Reading a nanobody interface through its side chains

How can a protein grip a surface that mixes greasy side chains with acids and amides? Burying the former releases water, but burying the latter is costly unless the binder supplies new polar partners. This is the problem posed by the strands and loops of our site, on a T9SS type A sorting domain-containing protein from an Ignavibacteria bacterium.

The target sequence: MTSGIYSYRLKQIDINGNFQYFNFNNDVSIGIPSKFEVYQNYPNPFNPSTKISFDLPIDGNVNVTVFDLSGKEIVKLINDVKTAGYYTIDFNASNLSSGIYFYRIIAGNFTATKKMTLIK

The starting nanobody: DVQLVESGGGVVQPGGSLRLSCVASGYTSIISFMGWYRQAPGKEREKVAHIFRSGRTEYADSAKGRFTISRDESKNTVYLQMNSLRPEDTAAYYCRAIPRGTHDDYWGQGTLVTVSS

All structures and binding outcomes here are computed, not measured. Numbering runs sequentially along each chain, without an antibody scheme. Changes are always in the binder, and each mutant is built on, and compared with, the best design so far.

We begin with E58L in CDR2, where the glutamate hydrogen-bonds to target N61. Against the target, this makes for a far worse predicted binder. No reliable pose emerges, perhaps because leucine cannot hydrogen-bond to the amide.

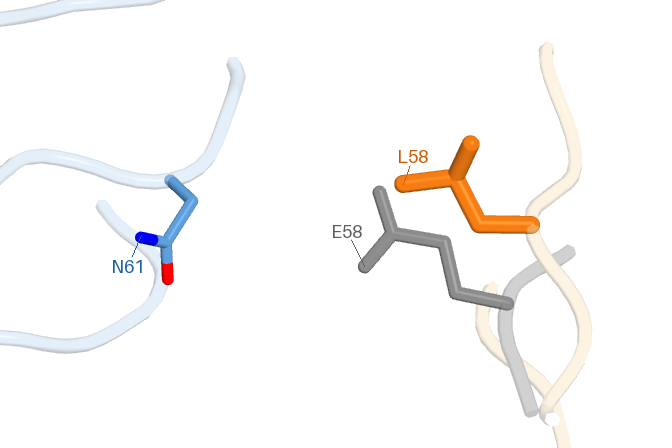
E58L beside target N61, with the old side chain gray, the new one orange and target residues blue. Only one of the repeated predictions is pictured each time, with dashes for its possible hydrogen bonds; the text counts only contacts that most of the models share.

Next come F52L and R53K in CDR2. F52 lies against target D59, G60 and V81, while R53 has no steady partner. The pair strongly disfavors predicted binding. The pose is uncertain; losing the flat ring is a plausible cause, though untested alone.

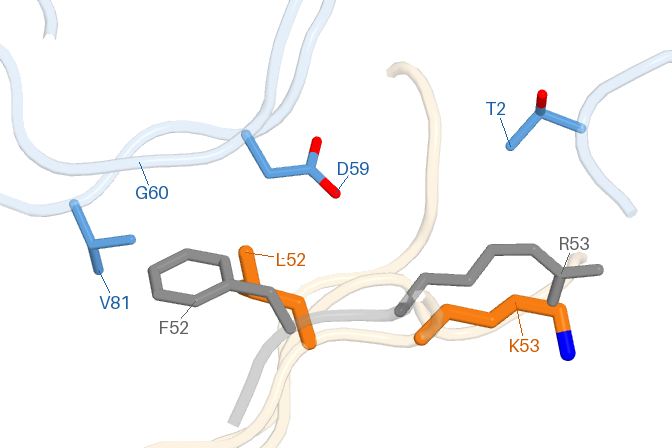
F52L and R53K, with target T2, D59, G60 and V81.

In CDR1, I30L and F33I replace residues that graze target S3 and rest on V81, respectively. This mutant may well bind more tightly, by prediction, and both changes are kept. In a shifted pose, I33 meets target D59, V81, K82 and T83, and binder S32 leaves T83 to hydrogen-bond with D59. L30 has no steady contact, so the branched side chain at 33 seems the likelier contributor.

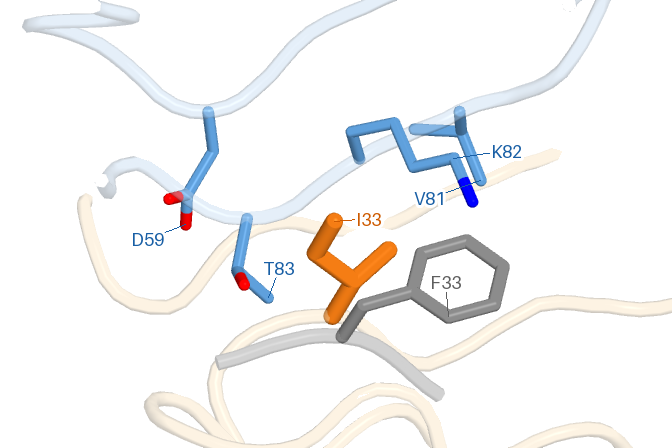
F33I, with target D59, V81, K82 and T83.

P99A changes a CDR3 proline that only brushes target T83. It makes for a better predicted binder and is carried forward. Alanine touches just as little, but the pose moves and binder H103 gains hydrogen bonds to target T83 and Y87. Removing the proline ring may let the loop settle differently.

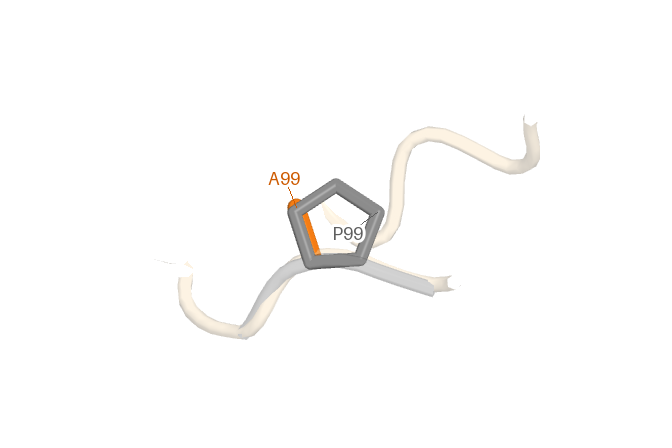
P99A, with the old binder laid onto the new pose.

Y27I and R56K alter a CDR1 tyrosine grazing target N23 and a CDR2 arginine hydrogen-bonded to the backbone of D59. Together they disfavor predicted binding. Neither replacement holds a steady contact. Lysine keeps the charge but may lack the reach and geometry of arginine.

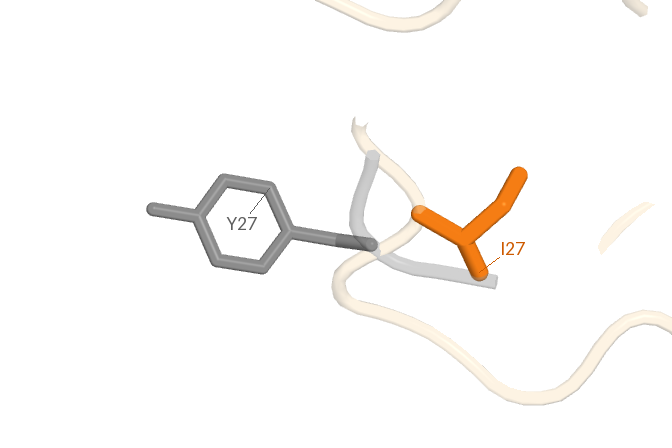
Y27I, with the old binder laid onto the new pose.

I98R replaces a CDR3 residue resting on target T83. Taken alone, it is predicted to bind far less tightly. Arginine forms a salt bridge with target D80 and a hydrogen bond to the V81 backbone, but approaches positive K82. Repulsion and the cost of burying charge may outweigh the new bonds.

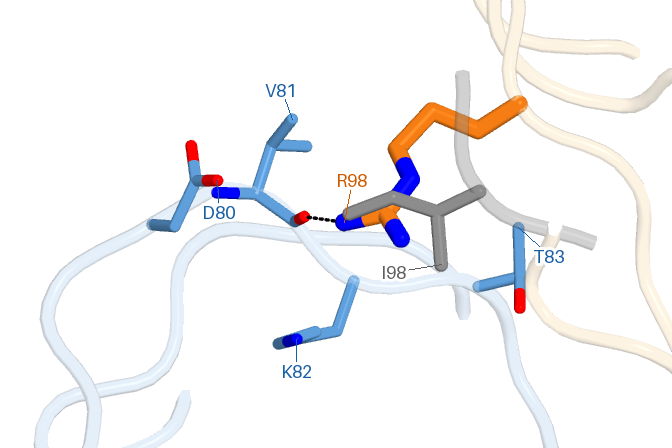
I98R, with target D80, V81, K82 and T83.

Y27M and I98L revisit the residues near target N23 and T83. They make for an essentially unchanged predicted binder and are not kept. M27 has no steady partner and L98 meets target V81, while binder H103 loses its hydrogen bonds and I33 leaves K82. Gains and losses may cancel.

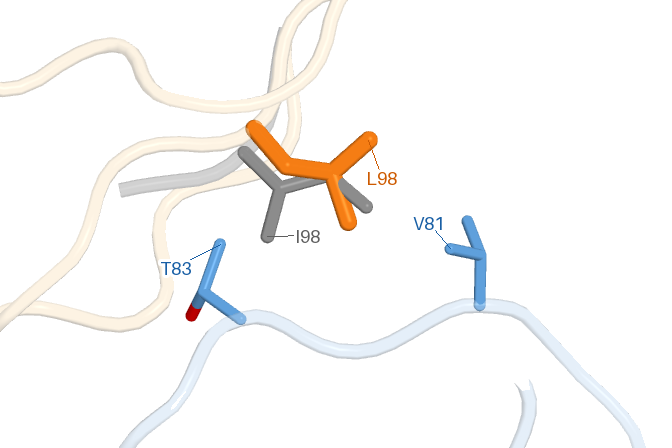
I98L, with target V81 and T83.

Now consider I33N and R100I. I33 sits against target D59 and V81 through T83; R100, in CDR3, now touches I32 and T83 and forms a salt bridge with D59. The pair strongly disfavors predicted binding. No dependable pose is found, and either the lost hydrophobic contact or the lost charge could be responsible.

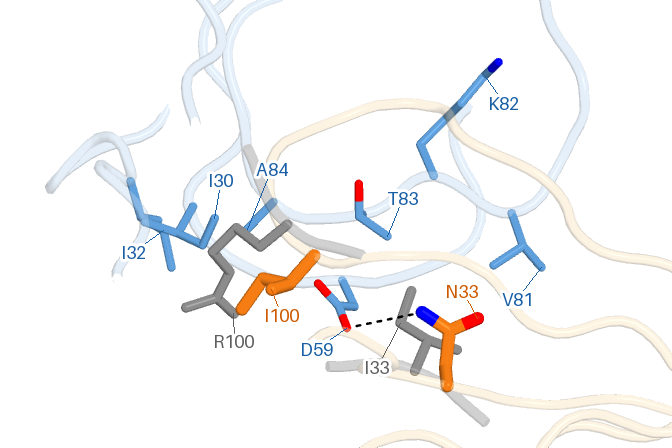
R100I and I33N, with target residues including I32, D59, V81 and T83.

A99S and R100Y change the alanine grazing target T83 and that same arginine. This mutant is expected to bind far less tightly. S99 still just brushes T83, and Y100 meets target I32 and A84. Both the salt bridge and binder S32's hydrogen bond to D59 disappear, probably leaving that acid poorly satisfied.

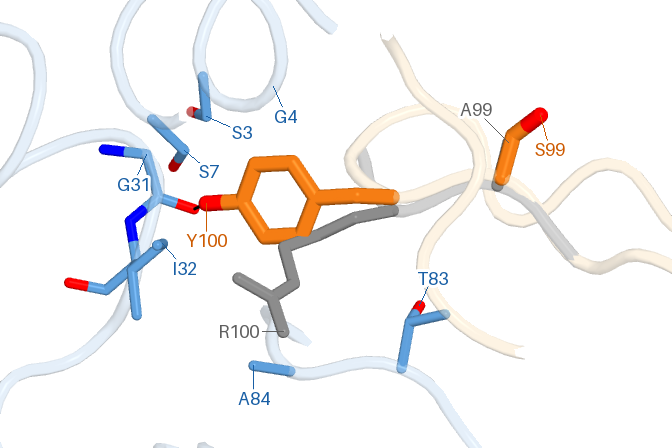
R100Y and A99S near target I32, T83 and A84, with the old binder laid onto the new pose.

L30V and F52M replace a leucine now touching target F22 and the ring over D59, G60 and V81. They make for a far worse predicted binder. Valine loses steady contact, methionine misses G60, and binder R100 loses its salt bridge. A flat ring may suit glycine's exposed backbone better than a flexible chain does.

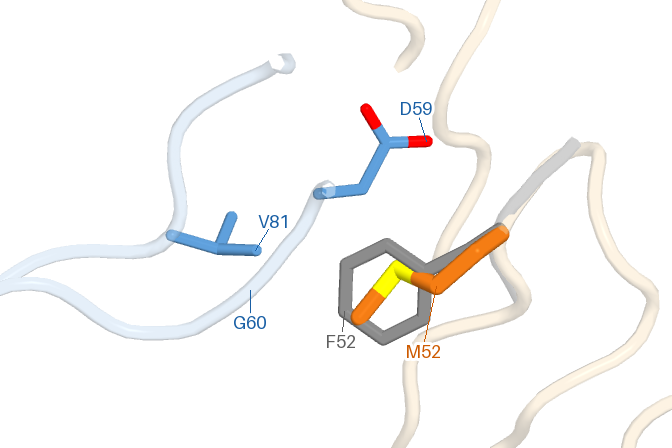
F52M near target D59, G60 and V81, with the old binder laid onto the new pose.

E58L and R100L replace polar partners of target N61 and D59. The combination strongly disfavors predicted binding. The leucines touch target N61 and I32, respectively, but mere contact apparently cannot replace a hydrogen bond and a salt bridge.

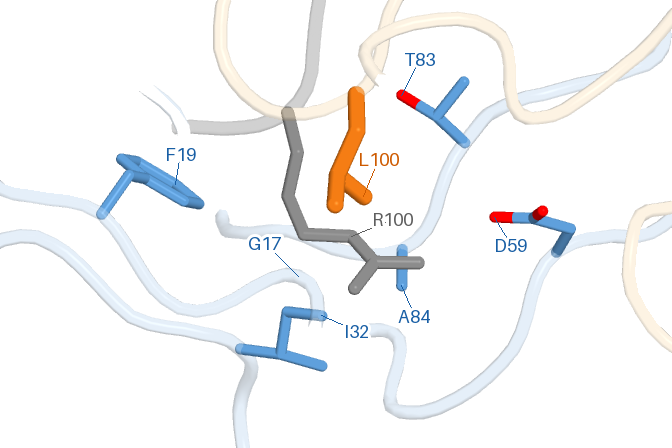
R100L, with target residues including I32, D59, T83 and A84.

S32R and R96S change CDR1's hydrogen-bond donor to target D59 and CDR3's salt-bridge partner for D80. Predicted binding is far weaker. R32 pairs with D59, S96 loses contact, and binder Y37 and K47 reach D80 and N61. Meanwhile E58, R100 and H103 lose bonds to target N61, D59 and T83. The new arginine may simply displace R100.

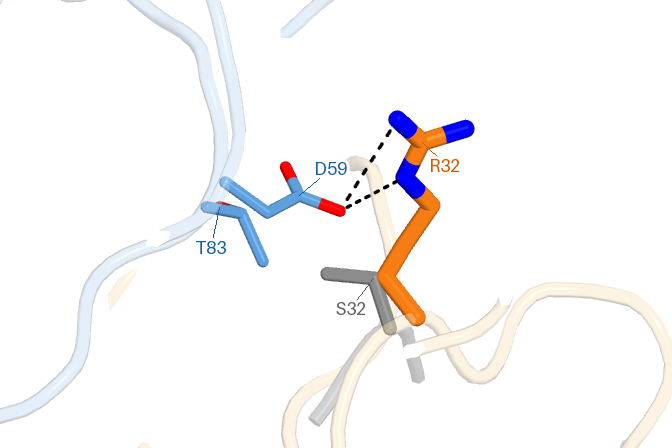
S32R, with target D59 and T83.

H103I replaces the CDR3 histidine bonded to target T83 and Y87. It makes for a worse predicted binder. Isoleucine lies against target D14 and I15 instead, presumably a poor exchange for the ring's hydrogen bonds.

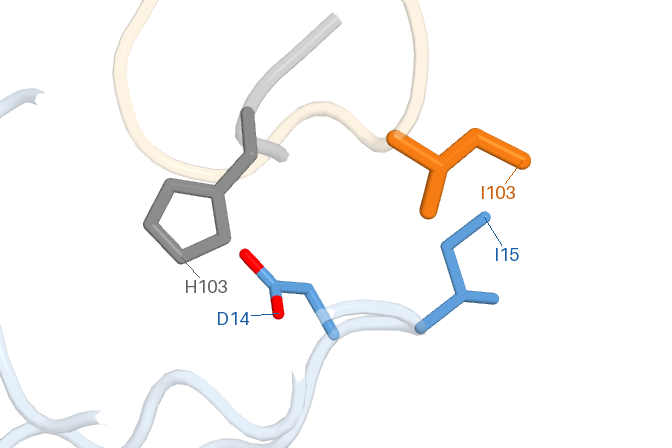
H103I near target D14 and I15, with the old binder laid onto the new pose.

F52K and I98F change the residues covering target D59, G60 and V81, and T83, respectively. They strongly disfavor predicted binding. Without a trustworthy pose, we cannot separate charge at 52 from bulk at 98.

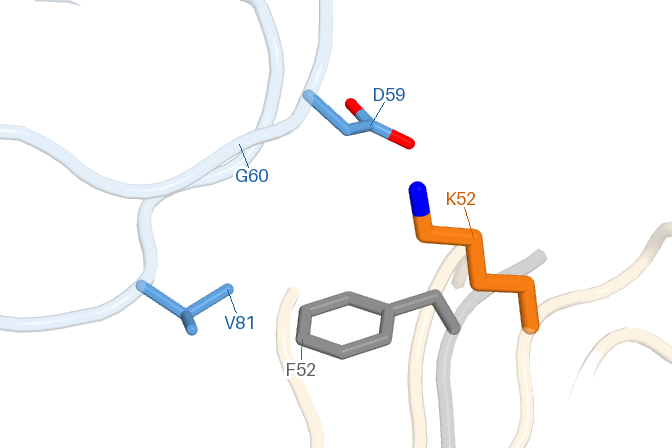
F52K, with target D59, G60 and V81.

E58K and G101F replace the partner of target N61 and a CDR3 glycine skimming V28. This mutant is expected to bind far less tightly. Its placement is uncertain; reversed charge or a crowded loop could each explain the result.

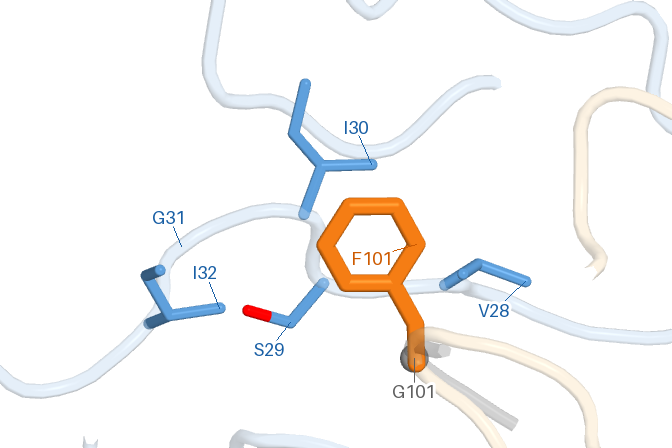
G101F near target V28 through I32, with the mutant laid onto the earlier pose.

I98L and T102Y change the isoleucine on target T83 and a CDR3 threonine with no steady partner. They make for a better predicted binder, and both are kept. L98 meets target V81, while Y102 lies across Q12, D14 and Q20 and hydrogen-bonds to Q12. Binder A99 gains a backbone bond to T83, and H103 a bond to N18. Since I98L was neutral alongside Y27M, tyrosine is the likelier source, although it is never tested alone.

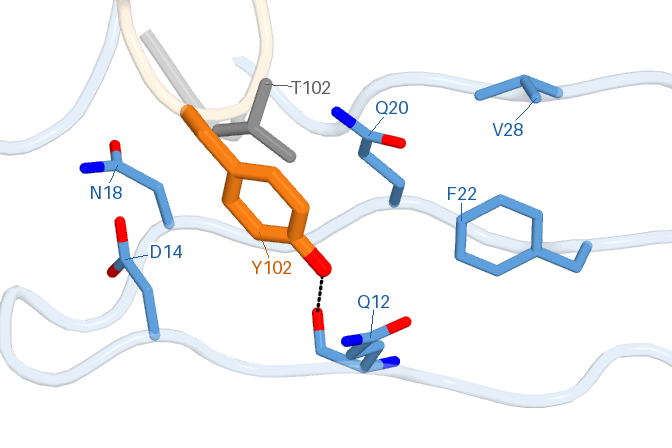
T102Y, with target Q12, D14, N18, Q20, F22 and V28.

L30V and R100Y come next. L30 now touches target V28 and I30, while R100 spans target I30, I32 and T83 and pairs with D59. The changes strongly disfavor predicted binding. Valine only grazes V28, Y100 hydrogen-bonds to D59, and binder A99 and Y102 lose their bonds to T83 and Q12. A neutral hydroxyl may be an inadequate substitute for the charge.

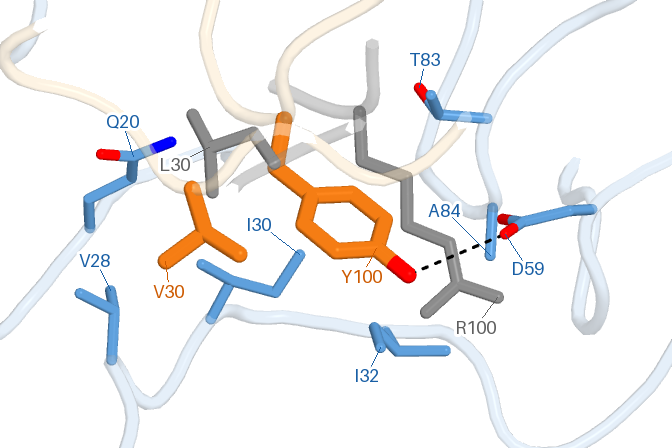
R100Y and L30V, with target residues including V28, I30, I32, D59 and T83.

F52Y and E58W alter the ring over target D59, G60 and V81 and the partner of N61. This mutant may well bind less tightly, by prediction. Tyrosine preserves the ring's contacts, while tryptophan hardly reaches N61, which points to the lost hydrogen bond.

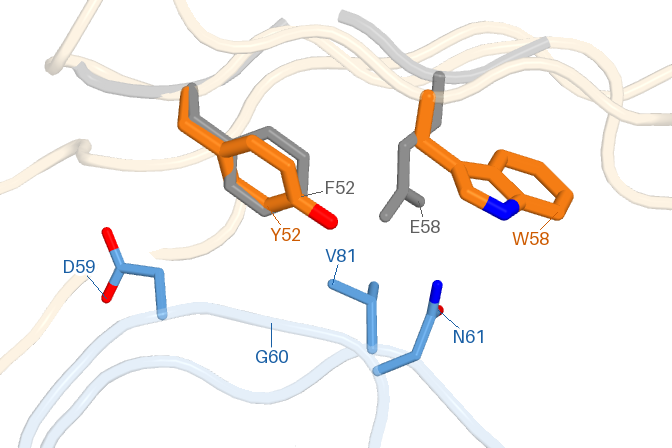
F52Y and E58W, with target D59, G60, N61 and V81.

The best design overall carries I30L, F33I, I98L, P99A and T102Y. It is predicted to bind far better than the start, with a confidently modelled interface.

Its sequence: DVQLVESGGGVVQPGGSLRLSCVASGYTSLISIMGWYRQAPGKEREKVAHIFRSGRTEYADSAKGRFTISRDESKNTVYLQMNSLRPEDTAAYYCRALARGYHDDYWGQGTLVTVSS

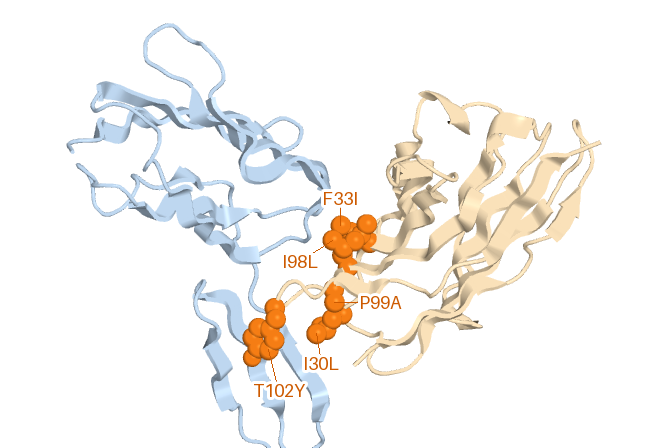
The final complex, with the target pale blue, the binder pale orange and changed side chains as orange spheres.

What does this target want? The predictions favor hydrophobic cover for target V81 from binder I33, L98 and an aromatic ring at 52, with L30 against target V28 and I30. Around that patch they favor polar partners: binder S32, R56 and R100 for target D59, E58 for N61, and R96 for D80. In CDR3 they favor alanine over proline at 99, tyrosine at 102 across the polar strand surface, and histidine at 103 bonding to target N18, T83 and Y87. Many of these preferences rest on paired changes and remain inferences. The predictions argue against arginine at 98, against losing the ring at 52, and against trading the polar groups at 58, 100 or 103 for hydrophobic bulk.